# Mutating a minibinder against an HPt domain-containing protein

The target is an HPt domain-containing protein from Gammaproteobacteria.

Target sequence: MLMVWNRTLTGNDPQIEALCRRYIASLGDKRAALEAAWRGCCADGDRESALRELASLAHRLAGSAGSYGFDELGLQARNVDRLASILLANPASTAGKNLAFEVTGLLDAIDAARQQS

Starting binder sequence: MTEDELFDLDLAYARVLQKIAKSGDLSLIEEAEKYAEIANKVAEELKLDDDAKGILKKLNKQFNKYKKAYDAEQAKQ

Here is the predicted structure of the unmutated complex.
Amino acid sequence: MLMVWNRTLTGNDPQIEALCRRYIASLGDKRAALEAAWRGCCADGDRESALRELASLAHRLAGSAGSYGFDELGLQARNVDRLASILLANPASTAGKNLAFEVTGLLDAIDAARQQS
Amino acid sequence: MTEDELFDLDLAYARVLQKIAKSGDLSLIEEAEKYAEIANKVAEELKLDDDAKGILKKLNKQFNKYKKAYDAEQAKQ
């Protein structure tokens, strides 16, 4: 089952629910930053810097999402981090051919998590 | 440590306290105390809004209740 954040993961604990709501509220800014970094990756200019930012943002999101019960969001963020990191280390890599799909999937997963509030 | 990292720590703190609440098992108090010490120290270093401060305050109140019960049990031995 695709796990999106829900109340059964909090056990009706009001403080856990409050922390989860703050996390969900923070996702809007995280989405905007990811989208901006991705646009930089697709534009003429400093693509390496944009790709580093994309990887960094994805890495932080991958590290946090599972703690809040968003395991699938965390996995999608980990995939973006991995592909972006491979491409940074080896610009000739074919890892880039799937990156657009993974970024789109990650942004959609964030949107789904935000709708659960 | 960032605000996001503090909130992750607050979540771990809340989950240990929830385990104590559900089980009555005060043996988890040392783990809860470890989270409490770190979270409160980090919170003093950050400029948290009132909602974030309130969450931690409620976690601390719950911890203190369990700690008091734990200490009373130990004093009987």

All structures and effects described here come from computational prediction, and real binding may differ.

## D49Y + K58T

Predicted affinity following D49Y + K58T turns out lower than that of the starting design, which remains the incumbent, the best so far. The binder's loop residue Asp49 forms a salt bridge with target Arg22. Neutral tyrosine finds no lasting contact, and binder Asp51 loses its bridge to that arginine too. Thr58, in helix 3, rests against target Gln15 as the lysine does, so the lost charge pairing is the likelier cause.

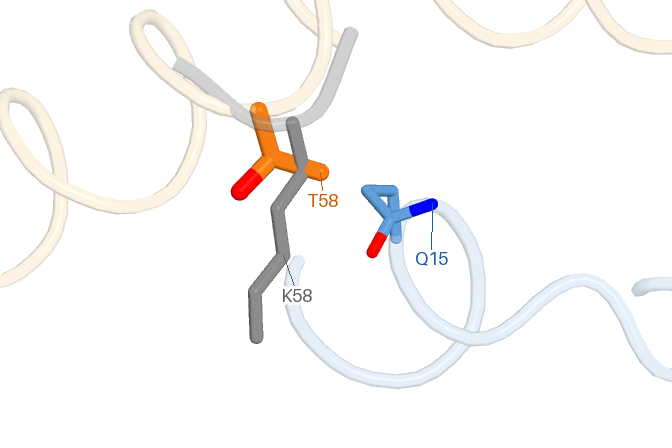
K58T beside target Gln15, with the old side chain in gray, the new one in orange and target residues in blue. Each close-up shows one of several predicted models, with close polar atoms joined by dashes; a bond that most other predictions lack is treated as absent in the text.

## Q18H + K22S + D49E

With Q18H + K22S + D49E, binding is expected to fall far below the incumbent's. In helix 1, His18 trades the glutamine's hydrogen bond to the backbone of target Thr10 for one to target Asp13, and Ser22 drops a faint contact with target Gly11. Glu49 keeps its charge but not the bridge to target Arg22. The binder also shifts, taking its Leu11 and Ala14 off target Ile16 and breaking the backbone hydrogen bond between its Phe7 and target Tyr68. That wider disturbance may explain the size of the loss.

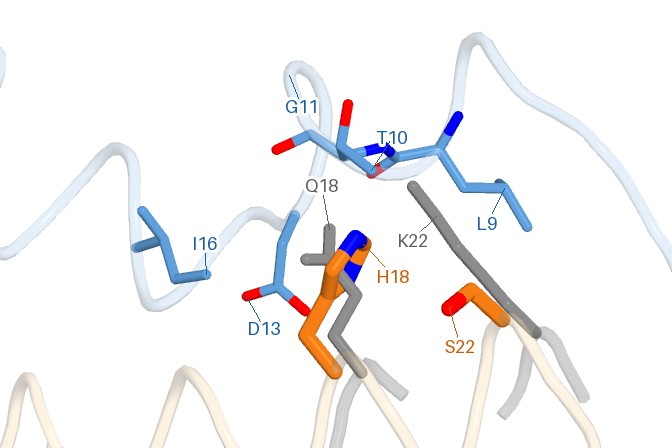
Q18H and K22S with target Thr10, Gly11, Asp13 and Ile16.

## D51P + I55R

The modelled affinity conferred by D51P + I55R trails the incumbent's badly. The variant cannot be placed reliably on the target, so we can reason only from the old contacts. Proline removes Asp51's charge partnership with target Arg22 and may strain helix 3. Arginine puts a charge where Ile55 covers the nonpolar target residues Ala18 and Leu19.

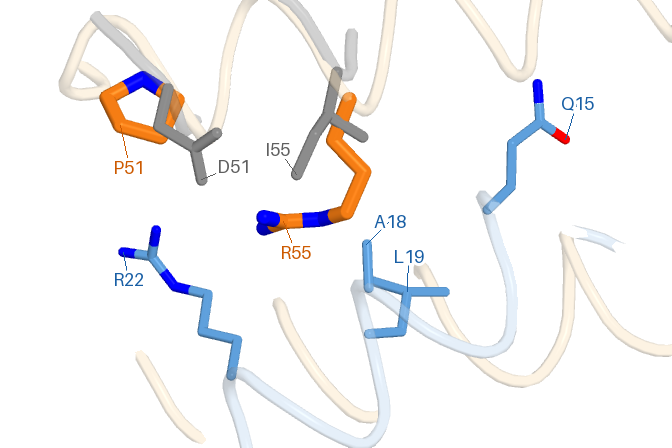
D51P and I55R with target Gln15, Ala18, Leu19 and Arg22.

## D8A + D49Q

Placed in the incumbent, D8A + D49Q is predicted to be strongly unfavorable to binding. Asp8 in helix 1 hydrogen bonds to target Tyr68, which alanine only grazes. Gln49 cannot form a salt bridge with target Arg22, and binder Asp51 again lets go of it. I suspect Asp49 helps hold this acidic corner together, though either mutation could account for the drop.

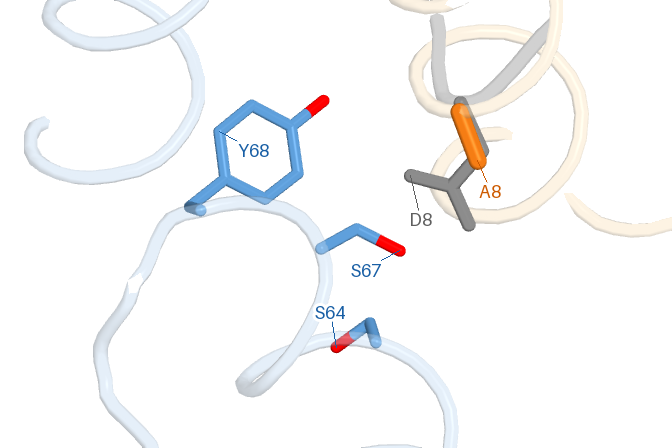
D8A with target Ser64, Ser67 and Tyr68.

## I38L + K58Y + D71E

Computed affinity after I38L + K58Y + D71E comes out much lower, with no trustworthy binding arrangement. Neither Ile38 in helix 2 nor Asp71 in helix 3 holds a contact with the target. Only Lys58 does, at target Gln15, where a rigid ring might fit poorly. An effect on the binder's own fold is also possible, and the contacts do not settle the question.

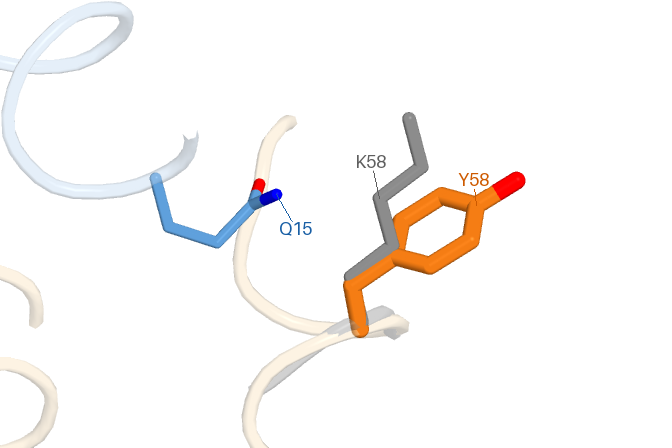
K58Y near target Gln15, with the variant superposed on the incumbent's pose.

## R15K + K22E + Q62R

Once R15K + K22E + Q62R is introduced, binding is expected to increase, and this candidate becomes the incumbent. Gln62 in helix 3 has no regular partner, whereas the longer, positive Arg62 forms a salt bridge with target Asp13 and a hydrogen bond to target Gln15. Binder Ile55 now touches Gln15 too.

In helix 1, Lys15 gives up the arginine's contacts with target Ile16 and the Leu9 backbone, bonding instead to the backbone of target Ser67. Glu22 loses only the brush with target Gly11. Arg62 offers the most obvious explanation, but the mutations arrive together and none can claim the gain alone.

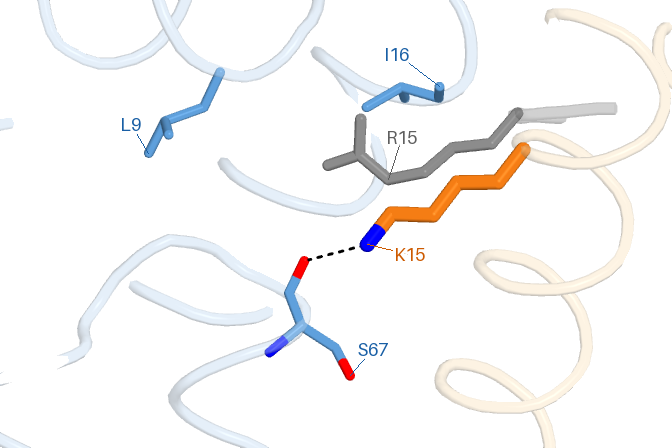
R15K with target Leu9, Ile16 and Ser67.

## Q18K + D51E

The predicted affinity of Q18K + D51E exceeds the incumbent's, so both mutations are carried forward along with the previous three. Asp51 pairs with target Arg22 alone. Glutamate, one methylene longer, lies along Arg22 and bridges to both it and target Arg21. Lys18 surrenders the hydrogen bond to the target's Thr10 backbone but settles against target Gly11 and Ile16. The extra reach into the arginine pair plausibly helps, as may a positive charge near target Asp13.

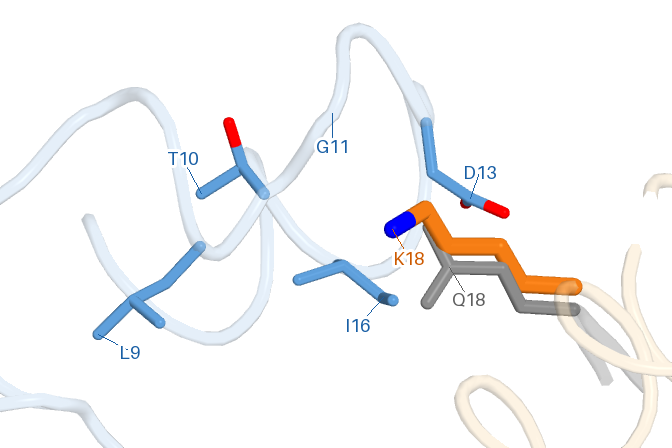
Q18K with target Thr10, Gly11, Asp13 and Ile16.

## D4S + A12E + K15R

D4S + A12E + K15R appears highly unfavorable to predicted binding. Serine abolishes the salt bridge from binder Asp4, early in helix 1, to target Lys30. Position 12 has no lasting target contact as either residue, and Arg15 keeps the hydrogen bond to the target's Ser67 backbone. The missing bridge is the visible damage, although the other mutations may contribute.

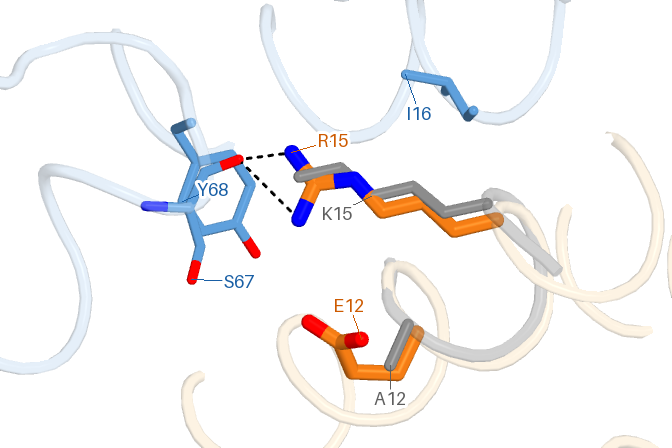
A12E and K15R with target Ile16, Ser67 and Tyr68.

## F7R + A14G

Following F7R + A14G, modelled affinity is far lower, and the binder finds no dependable position. The incumbent's Phe7 lies against target Leu19 and Arg22, so arginine would replace a hydrophobic ring with a charge that Arg22 should repel. Glycine removes the methyl group that Ala14 presents to target Ile16, and it tends to loosen a helix.

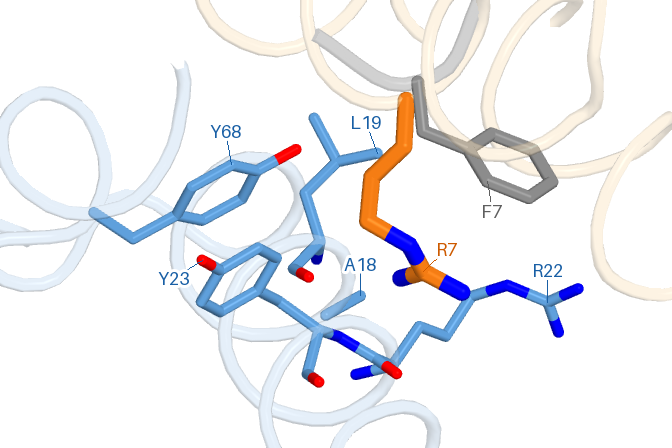
F7R with target Leu19, Arg22 and Tyr68, the variant superposed on the incumbent's pose.

## L11H + A14L + I55A

With L11H + A14L + I55A, binding is expected to decrease sharply, and no convincing complex emerges. The incumbent's Leu11 sits among target Ile16, Leu19, Ser67 and Tyr68, a largely hydrophobic setting that should suit histidine poorly. Leu14 may crowd target Ile16, while Ala55 is probably too short to cover target Gln15, Ala18 and Leu19 as isoleucine does.

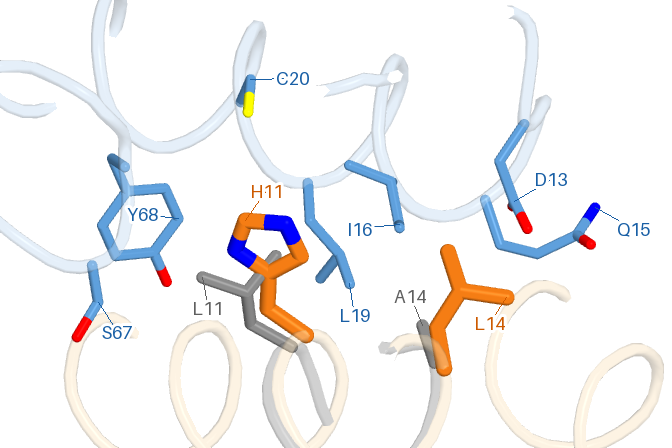
L11H and A14L with target Ile16, Leu19, Ser67 and Tyr68, the variant superposed on the incumbent's pose.

## D10Y + L11F + K18D

The computed affinity conferred by D10Y + L11F + K18D falls well short of the incumbent's. Tyr10 still touches target Leu19, and Phe11 keeps the leucine's neighbors, but Asp18 leaves target Gly11 and Ile16 and brings a negative charge close to target Asp13.

The surrounding contacts rearrange as well. Binder Phe7 leaves target Arg22, while binder Asp8 and Lys15 exchange their hydrogen bonds for simple contact with target Ser64 and Ile16, respectively. Charge repulsion and bulky rings nudging helix 1 are both plausible causes.

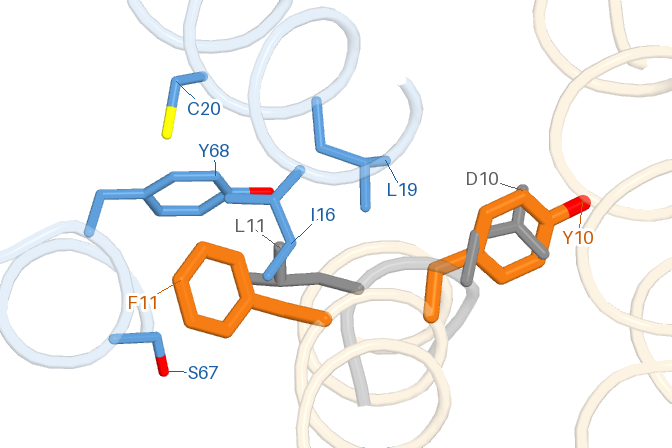
D10Y and L11F with target Ile16, Leu19, Ser67 and Tyr68.

## A14L + K15E

In the incumbent, A14L + K15E is predicted to be very damaging to binding, leaving the binder's placement uncertain. Leucine again adds bulk where alanine already meets target Ile16. Glutamate cannot donate a hydrogen bond to a backbone carbonyl, as Lys15 presumably does at target Ser67. Either could be enough.

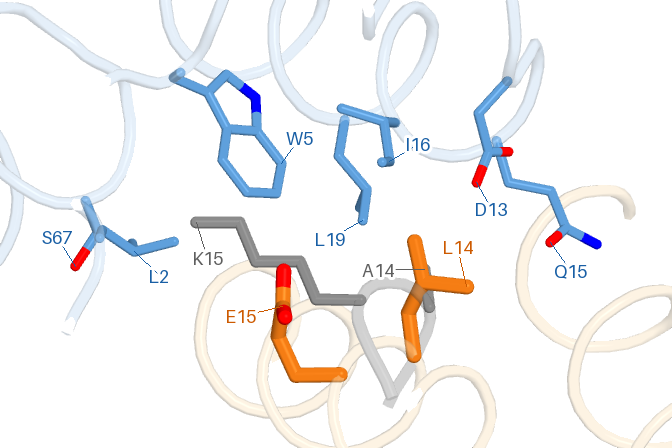
A14L and K15E with target Ile16, Leu19 and Ser67, among others.

## L11K + K15R + K18Q

Predicted affinity following L11K + K15R + K18Q turns out much lower. Lys11 stays beside target Tyr68 and hydrogen bonds to the target's Ser67 backbone, but abandons target Ile16 and Leu19. Arg15 loses its own bond to Ser67 and only skims Ile16, and Gln18 keeps Ile16 but not target Gly11. Binder Phe7 also leaves Leu19, and binder Asp8 no longer bonds to Tyr68. A new polar contact seems poor compensation for uncovering the hydrophobic patch.

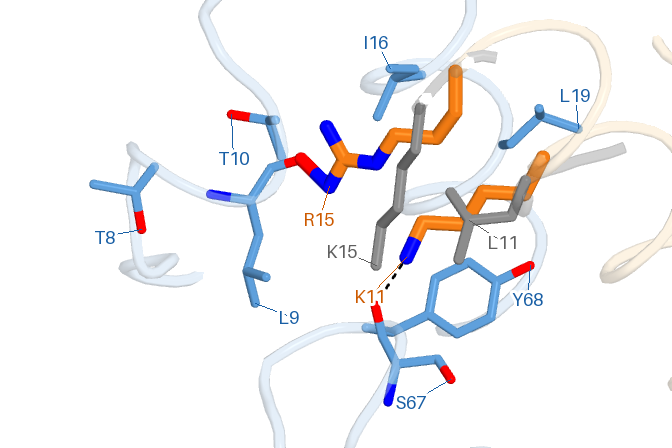
L11K and K15R with target Ile16, Leu19, Ser67 and Tyr68.

## L11I + D49E + E51A

Once L11I + D49E + E51A is introduced, binding is expected to drop steeply, and the pose is unresolved. Isoleucine is as hydrophobic as leucine but branches nearer the backbone, which may spoil the fit against target Ile16 and Leu19. Ala51 cannot pair with target Arg21 or Arg22, and Glu49 failed to hold Arg22 in an earlier candidate. With both regions altered, we cannot tell whether isoleucine alone would be tolerated.

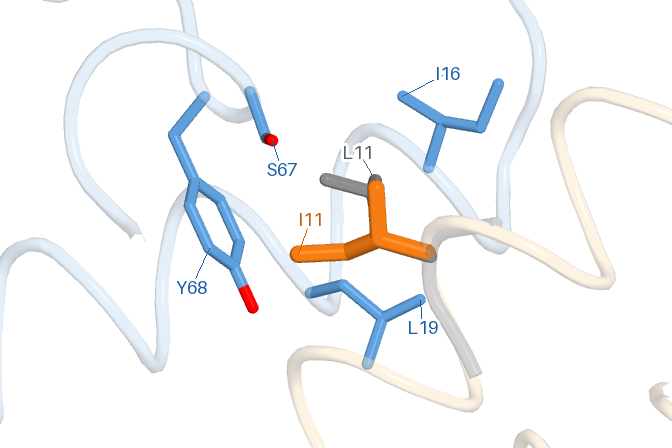
L11I with target Ile16, Leu19, Ser67 and Tyr68, the variant superposed on the incumbent's pose.

## D10F + K15R + R62L

The modelled affinity of D10F + K15R + R62L trails the incumbent's. Phe10 touches target Leu19 as the aspartate does, and Arg15 preserves the bond to the target's Ser67 backbone. Leu62, however, loses the arginine's links to target Asp13 and Gln15, and binder Ile55 slips off Gln15. This undoes contacts gained when Arg62 came in, which supports a role for that residue without isolating it.

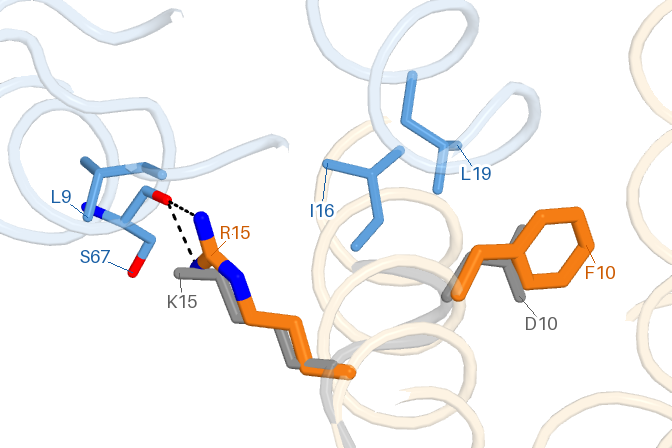
D10F and K15R with target Leu9, Ile16, Leu19 and Ser67.

## L11K + A14E + R62L

L11K + A14E + R62L looks severely unfavorable to predicted binding, and yields no credible docked structure. Lys11 and Glu14 would put charges against the target's nonpolar Ile16 and Leu19 surface, while Leu62 cannot pair with target Asp13. The predicted loss is larger than in the other R62L candidate, which points toward the helix 1 mutations.

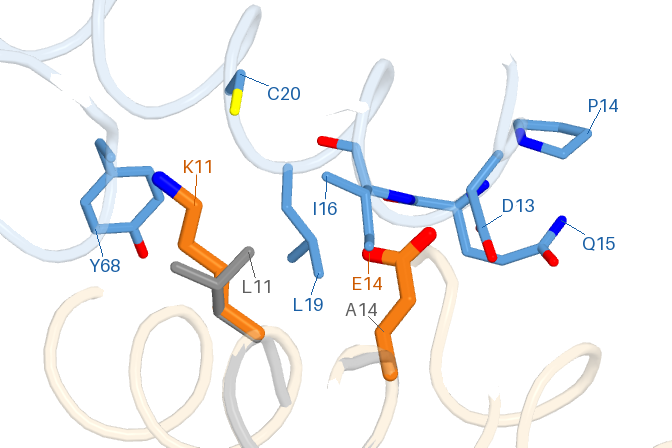
L11K and A14E with target Asp13, Ile16, Leu19 and Tyr68, the variant superposed on the incumbent's pose.

## The resulting design

The best design overall is the starting binder with R15K + Q18K + K22E + D51E + Q62R. It is predicted to bind better than the start, through a confidently modelled interface.

Final binder sequence: MTEDELFDLDLAYAKVLKKIAESGDLSLIEEAEKYAEIANKVAEELKLDDEAKGILKKLNKRFNKYKKAYDAEQAKQ

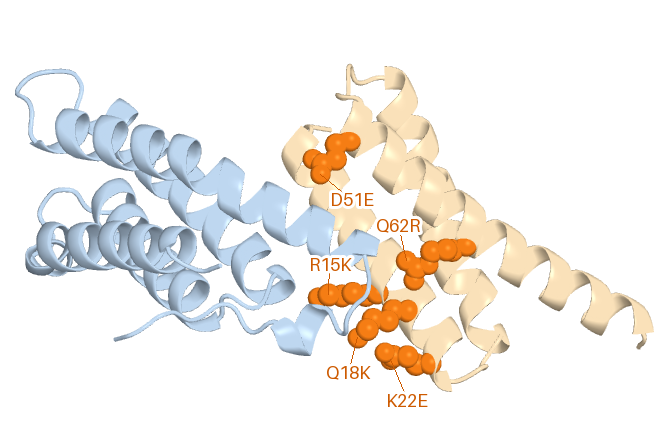
The final complex, with the target in pale blue, the binder in pale orange and the side chains that differ from the start as orange spheres.

## What this target wants

The predictions favor a close-fitting hydrophobic center on target Ile16, Leu19 and Tyr68. The binder supplies it with an aromatic Phe7, an aliphatic Leu11 and a small Ala14 from helix 1, joined by Ile55 from helix 3. Every candidate that alters one of these fares far worse in the model, though always in company with other mutations.

Around that center, the predictions favor complementary charges of the right length. On the binder, that means Asp4 for target Lys30, Asp49 for target Arg22, Glu51 for target Arg21 and Arg22, and Arg62 for target Asp13 and Gln15. Binder Asp8 and Lys15 add hydrogen bonds to target Tyr68 and the Ser67 backbone. Binder Lys18 lies against target Gly11 and Ile16, and binder Lys58 and Leu59 against target Gln15.

The same predictions argue against charge or extra bulk in the hydrophobic center, an acid at binder position 15 or 18, and removal of the peripheral salt bridges. Even replacing the binder's Asp49 with glutamate looks risky, which suggests that reach matters here as well as charge.